Side-chain edits in a minibinder against a Pseudomonadota carrier domain-containing protein

The target is a carrier domain-containing protein from Pseudomonadota, and the sequence used may be one domain of it. The binder is a helical miniprotein of 66 residues.

Target sequence: MKLRGFRVELGEIGASLARCDGVREAAVLAREDAPGEQRLVAYYVAEPGAAVEASALRRHMQAQLPEHMVPAAYVRLEHLPLTPNGKLDRRALPAPAADAYARRRYVAPQGDVETMLAELWQDLLGVERVGRHDDFFELGGHSLLAMSLMARMDELGLSADVRVLFTQPTLAGLAAEVEPMEIVL

Starting binder sequence: SYEPNRFRYMLEDLLEFLGPEDKEKFSKELYKVMENKEDMSEEELFDEFAKIWNKVMRALLKIMRQ

In silico complex, binder last:
Amino acid sequence: MKLRGFRVELGEIGASLARCDGVREAAVLAREDAPGEQRLVAYYVAEPGAAVEASALRRHMQAQLPEHMVPAAYVRLEHLPLTPNGKLDRRALPAPAADAYARRRYVAPQGDVETMLAELWQDLLGVERVGRHDDFFELGGHSLLAMSLMARMDELGLSADVRVLFTQPTLAGLAAEVEPMEIVL
Amino acid sequence: SYEPNRFRYMLEDLLEFLGPEDKEKFSKELYKVMENKEDMSEEELFDEFAKIWNKVMRALLKIMRQ
Repeated sequence: MKLRGFRVELGEIGASLARCDGVREAAVLAREDAPGEQRLVAYYVAEPGAAVEASALRRHMQAQLPEHMVPAAYVRLEHLPLTPNGKLDRRALPAPAADAYARRRYVAPQGDVETMLAELWQDLLGVERVGRHDDFFELGGHSLLAMSLMARMDELGLSADVRVLFTQPTLAGLAAEVEPMEIVL
Repeated sequence: SYEPNRFRYMLEDLLEFLGPEDKEKFSKELYKVMENKEDMSEEELFDEFAKIWNKVMRALLKIMRQ
């Protein structure tokens, strides 16, 4: 299938996810839960007693696959739903809840720059809140969203080198490297 | 985890949205950086990727504003 202009093999993504420690079964679906915005969502069944964290799954996938093939959300299920023919029932897969994304402990944004950036991230990523320790790519950021973020920051006078987003991808990390802001009222 | 491969892959993703001439131009620039990567520190490599990113971003914004 194509996603944001890229050819994407969902089976390859699912197979890579199934190789993660503690994952028994996996499936990946492209979903449009927000108008005009397709995202990859991973569904997985953990091995009994396994502690599987979404952040660990994302790190594994990031090490194995191009960025556009890395799922934005990871949904744990007790079982993958099947049709009577034993095939995956894609229509029975739930939309991800807000907590299905890899999340770090929430700490509120600190200072004006972090607060402004948090509002931008919330708007771009479609999430209800962004803490200072949240990672742009763990929240589902990808190449077009990263470009949009940098462009909107520029429009607001929050200038930063794009390298910072890739070396310090947390809200606080990016905010610390923003050049002094000029606001025209 | 801010590996150079992640930045490189995201650059390659953006190139797909350019017109064919700009895509070819910036793909060649990226390829030259990758050919010389053994002579660069990780920081230098990220700097070269950022230069290409900024050129690509300007080109994409020009297309989007038309």

The site is largely helical. It presents the nonpolar target residues F137, L144, A146, M147, M150, A151, V162 and F166, along with polar H142, S143 and T167 and charged E155, D161 and R163. The binder meets it with its first and third helices.

All structures and binding outcomes here are computed, and none has experimental support. Each trial is compared with the parent sequence, meaning the best design up to that point.

The first trial changes R to L at position 6, in the binder's first helix. Predicted affinity stands far above that of the parent sequence. R6 lies against target F137, whereas L6 reaches both F137 and F166. The pose also shifts, bringing binder S1 onto target T167 and letting binder Y2 hydrogen-bond to target D135. Leucine plausibly suits this aromatic patch better than a long, charged side chain, though the new pose may contribute. The edit is carried forward.

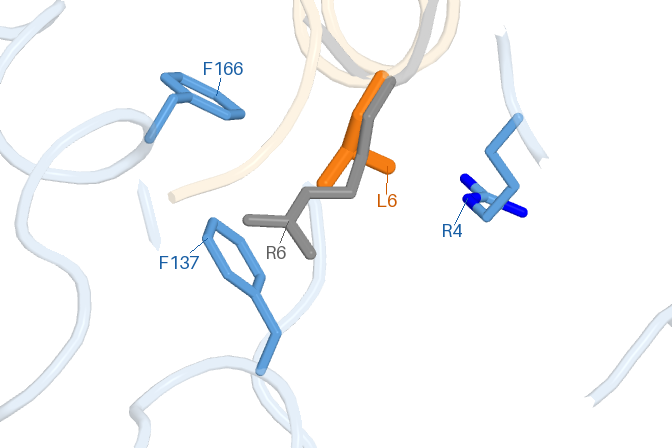
R to L at position 6 near target F137 and F166, with the old side chain gray, the new one orange and target residues blue. Throughout, dashed lines are the polar contacts of just the one model drawn; the text follows the consensus of the predictions, so the two can differ.

If F is changed to H at position 17, binding is predicted to be comparable. Both rings rest on target L144, although binder F46 loses touch with target F166 in the variant. This contact on the first helix appears to tolerate a smaller, more polar ring. The parent sequence is unchanged.

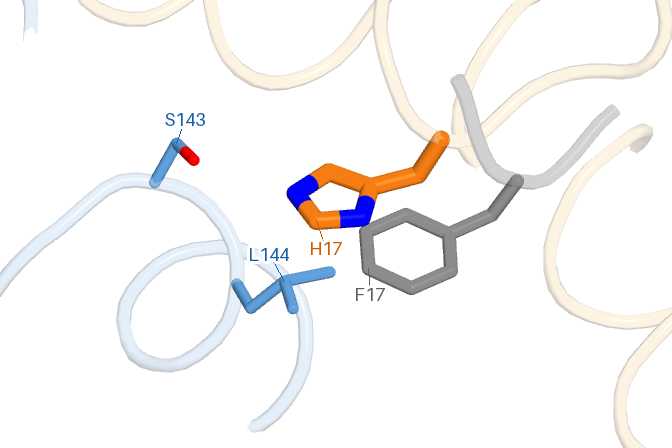
F to H at position 17, with target S143 and L144.

With M to Q applied at position 57, in the third helix, modelled binding is enhanced. M57 contacts target M147 and M150, while Q57 keeps only M147. Elsewhere, binder L6 picks up target E67. Glutamine offers similar reach with a polar tip, which may suit a partly exposed position, but the contacts do not clearly explain the gain. Q57 joins the parent sequence.

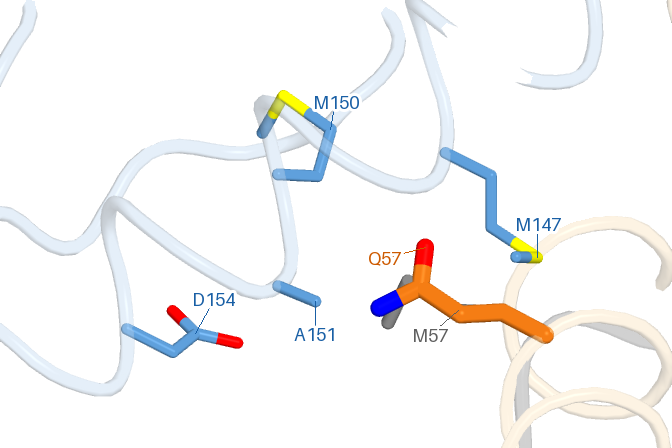
M to Q at position 57, with target M147, M150, A151 and D154.

Computed affinity after D to H at position 47 is about level with that of the parent sequence. D47, on the third helix, forms a salt bridge with target R163. H47 simply lies against that arginine, and binder A50 now touches it too. The added packing may offset the lost charge pair. D47 stays.

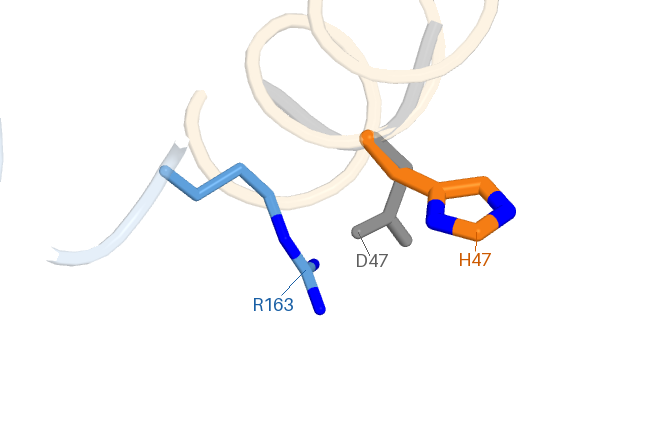
D to H at position 47, beside target R163.

If position 47 is instead changed from D to Y, predicted binding is again comparable. Tyrosine likewise trades the salt bridge for packing against target R163, with binder A50 joining in. Aromatic rings often lie well against arginine, and the two trials together suggest that the salt bridge is replaceable. The edit is not adopted.

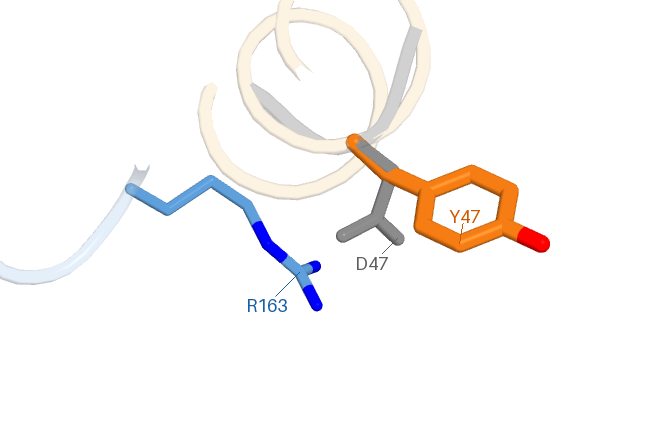
D to Y at position 47, beside target R163.

With M to H at position 10 and L to Q at position 14 applied together, predicted binding is sharply reduced. In the parent sequence, M10 sits among target F137, H142, S143 and F166, and L14 covers target S143, L144 and M147. The variant has no reliable pose, so its contacts are unknown. Making this nonpolar stretch of the first helix polar probably undermines the interface, but the effect cannot be assigned to either edit. Both are discarded.

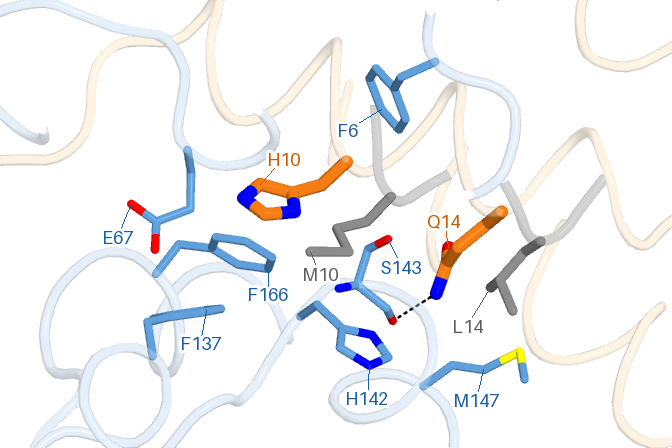
M to H at position 10 and L to Q at position 14, with target F137, H142, S143, M147 and F166.

Affinity after L to I at position 61 is expected to stay near that of the parent sequence. L61, late in the third helix, rests on target A151. Isoleucine, which branches closer to the backbone, only grazes it, and binder L6 loses target E67. A close fit against A151 seems to matter little here. L61 is retained.

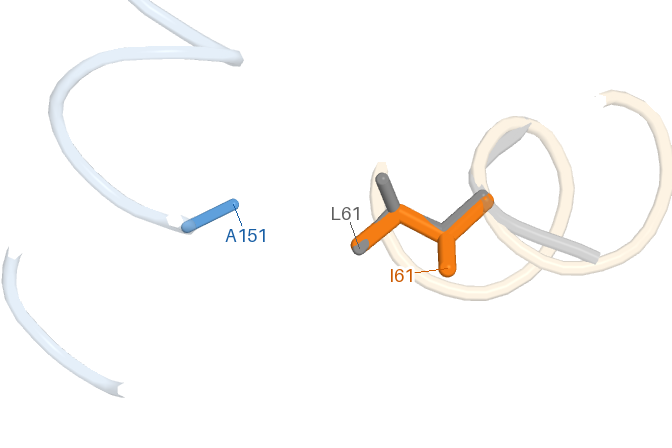
L to I at position 61, beside target A151.

If A is changed to R at position 50, modelled binding is poorer. A50, on the third helix, makes only slight contact with target D161 and V162. R50 forms a salt bridge with D161, and binder Q57 gains a hydrogen bond to the backbone of target M147. However, binder Y2 loses its hold on target D135 and F137. The long side chain may unsettle the fit enough to outweigh its charge pair. A50 remains.

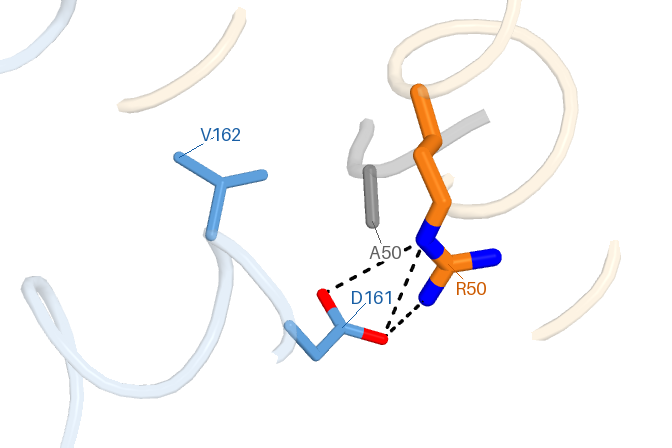
A to R at position 50, with target D161 and V162.

With L to H at position 6 and L to R at position 61, binding is predicted to be reduced. H6 keeps target F137 and F166 and exchanges target E67 for Q62, while R61 lies on target A151 as leucine did. Most contacts survive, so the cost may come from placing polar groups against nonpolar surfaces, though the two edits cannot be separated. Neither is kept.

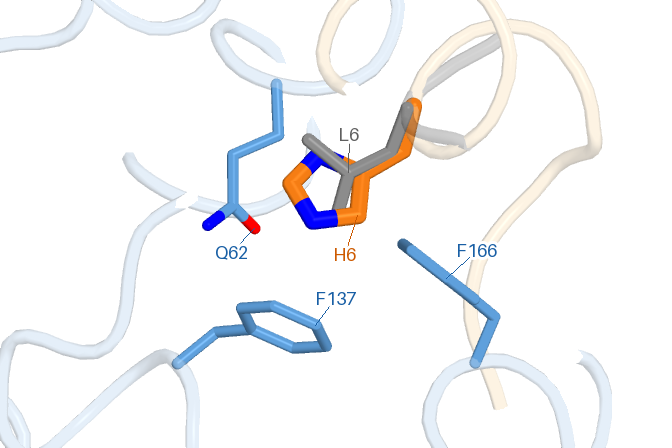
L to H at position 6, with target Q62, F137 and F166.

Predicted affinity after Q to L at position 57 falls far below that of the parent sequence. Leucine still contacts target M147, but farther along the helix binder L61 loses target A151 and binder M64 loses M147. Both glutamine and methionine are more slender near the backbone, so leucine's branching may hold this end of the helix away from the target. Q57 is preserved.

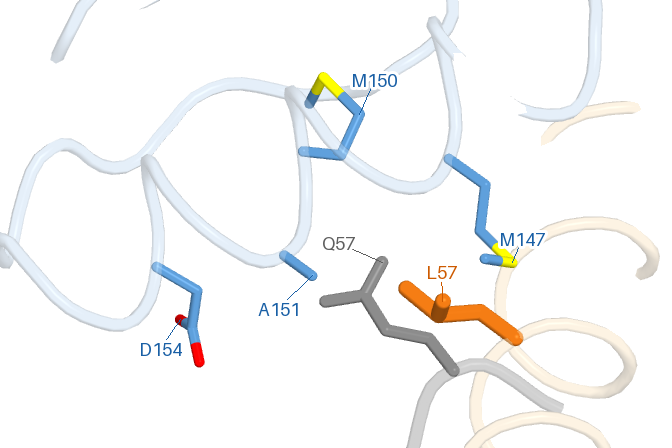
Q to L at position 57, with target M147, M150, A151 and D154.

If W is changed to Y at position 53, binding is expected to be much poorer. W53, in the middle of the third helix, spans target A146, M147 and V162, and tyrosine no longer reaches A146. The first helix is affected too, as binder M10 loses target F137 and H142 and binder L6 loses target E67. The larger indole ring probably fills a space that helps seat both helices. W53 stays.

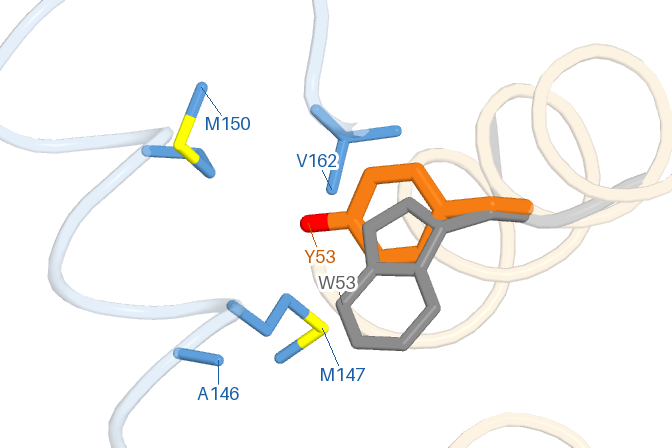
W to Y at position 53, with target A146, M147, M150 and V162.

With F to Y applied at position 46, computed binding is roughly maintained. Either ring, projecting from the third helix, lies against target R163 and T167. These polar neighbours apparently accommodate the added hydroxyl without rewarding it. The parent sequence keeps F46.

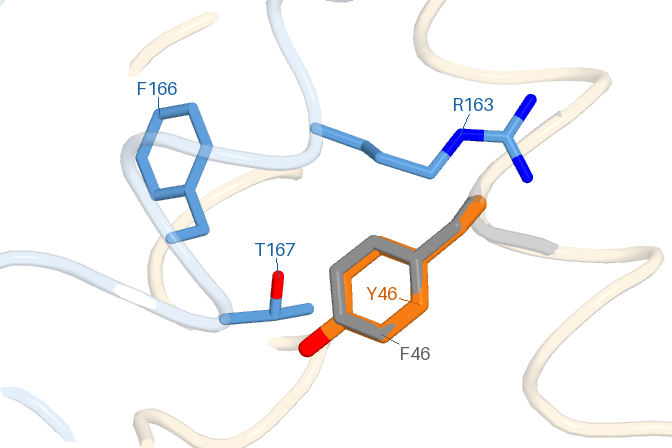
F to Y at position 46, with target R163, F166 and T167.

Modelled affinity after D to F at position 13 stands below that of the parent sequence. D13, on the first helix, hydrogen-bonds to target S143. Phenylalanine gives up that bond and spreads over target F6, E67, S143 and L144. Binder M10 and W53 make new contacts with S143, but binder L14 loses target M147 and binder L6 loses E67. The wider contact may not repay the lost side-chain bond and the disturbed packing. The edit is dropped.

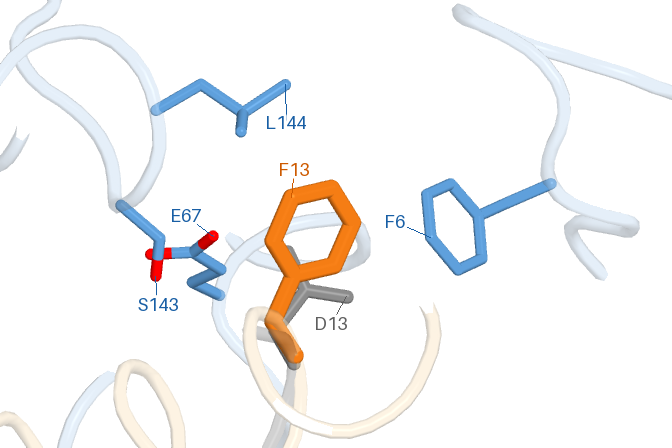
D to F at position 13, with target F6, E67, S143 and L144.

If Y to N at position 2 is combined with Q to E at position 57, predicted binding is poorer. Y2, near the binder's amino terminus, touches target E67, D135, F137, F166 and P169, with hydrogen bonds to D135 and the F166 backbone. N2 makes no consistent contact. E57 remains on target M147, and binder W53 gains target F166. Losing the tyrosine is a plausible cause, but the new negative charge could also be responsible. Neither edit is carried forward.

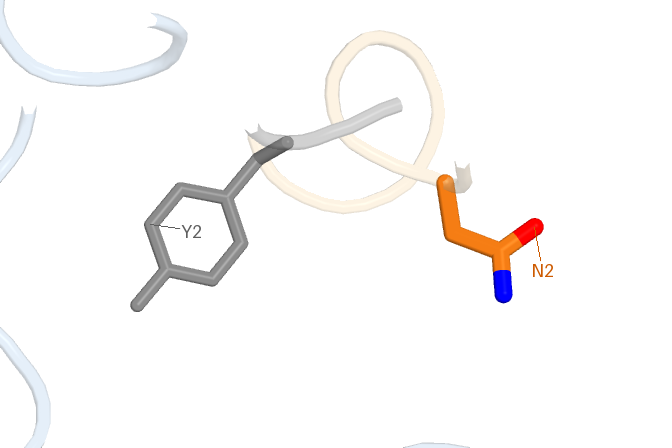
Y to N at position 2, with no target residue near enough to be drawn.

With F to P applied at position 46, binding is expected to be greatly reduced. F46 lies against target R163 and T167, whereas the proline variant cannot be placed on the target with confidence. Proline lacks the backbone hydrogen that a helix uses for bonding, so it may distort the third helix as well as remove the ring. The edit is discarded.

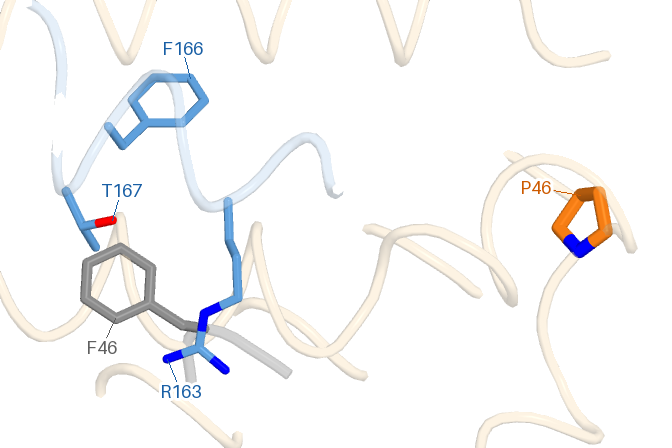
F to P at position 46, laid onto the parent pose with target R163, F166 and T167.

Predicted affinity after F to M at position 7 and F to L at position 46 stands above that of the parent sequence. M7 keeps target V162 and F166 but releases R163, and L46 keeps R163 but releases target T167. Binder E3 and W53 gain contact with F166, while binder Y2 loses target D135 and F137. Replacing two rigid rings with aliphatic side chains may let the helices settle around F166, although neither edit can be credited alone. Both enter the parent sequence.

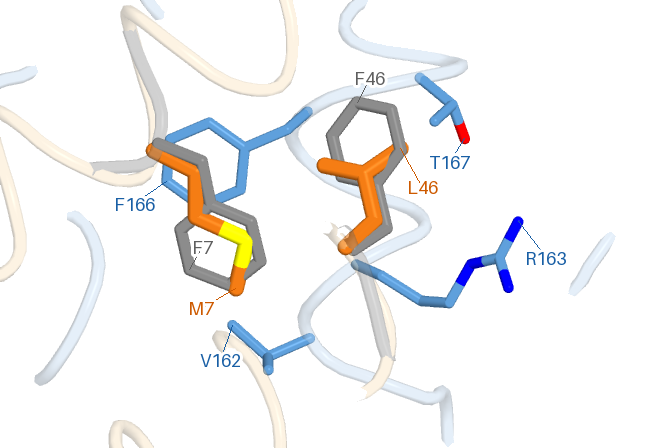
F to M at position 7 and F to L at position 46, with target V162, R163, F166 and T167.

If M to E at position 10 is made together with F to H at position 17, modelled binding is poorer. E10 keeps methionine's contacts with target F137, H142, S143 and F166 and adds a hydrogen bond to the S143 backbone. H17 stays on target L144. Binder W53 gains S143, but binder E3 loses F166 and binder R65 loses its salt bridge with target E155. Since H17 alone changed little in an earlier parent, the likelier cause is the cost of burying a carboxylate among aromatic residues. Neither edit is kept.

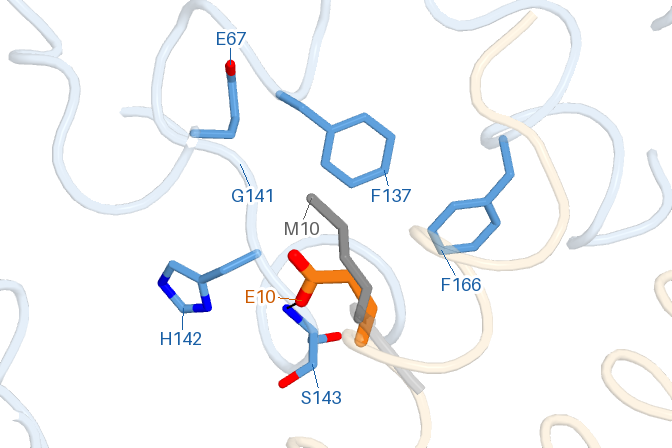
M to E at position 10, with target F137, H142, S143 and F166.

The best design overall carries R to L at position 6, F to M at position 7, F to L at position 46 and M to Q at position 57. Its interface is modelled with confidence, and it is predicted to bind far better than the starting design.

Final binder sequence: SYEPNLMRYMLEDLLEFLGPEDKEKFSKELYKVMENKEDMSEEELLDEFAKIWNKVQRALLKIMRQ

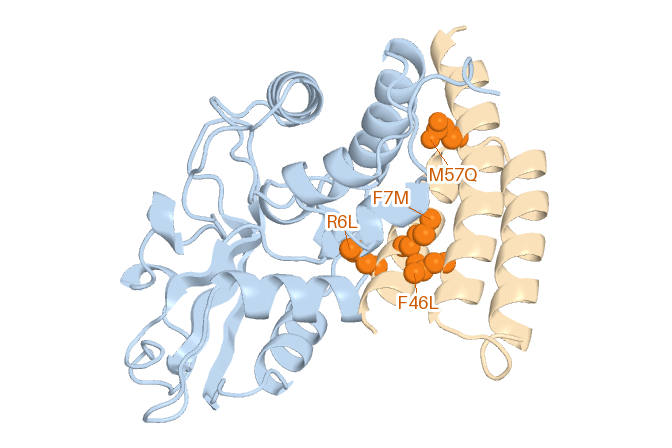
The final complex, with the target pale blue, the binder pale orange and the side chains that differ from the start as orange spheres.

For this target, the predictions favor a mostly nonpolar binding face. On the binder's first helix, L6, M7 and M10 cover the patch formed by target F137, V162 and F166, and L14 extends the contact to target L144 and M147. The evidence is clearest for leucine at position 6, since the others were changed only in pairs. On the third helix, the models favor tryptophan at position 53, against target A146, M147, V162 and F166, and glutamine at position 57, beside M147. Binder L60 and M64 also contact M147, and binder R65 pairs with target E155, but these positions are untested.

Other binder positions look more permissive. Position 17 accepts F or H, position 47 accepts D, H or Y, and position 61 accepts L or I. Position 46 takes F or Y, or L when accompanied by M7.

The predictions disfavor proline at position 46, tyrosine at 53, leucine at 57, and bulky replacements for binder D13 or A50. Less certainly, they argue against polar side chains at positions 6, 10 and 14 and against removing Y2. Added contacts, even a salt bridge, do not reliably improve predicted binding, and the models appear to reward side chains that let both helices sit well on the target's nonpolar surface.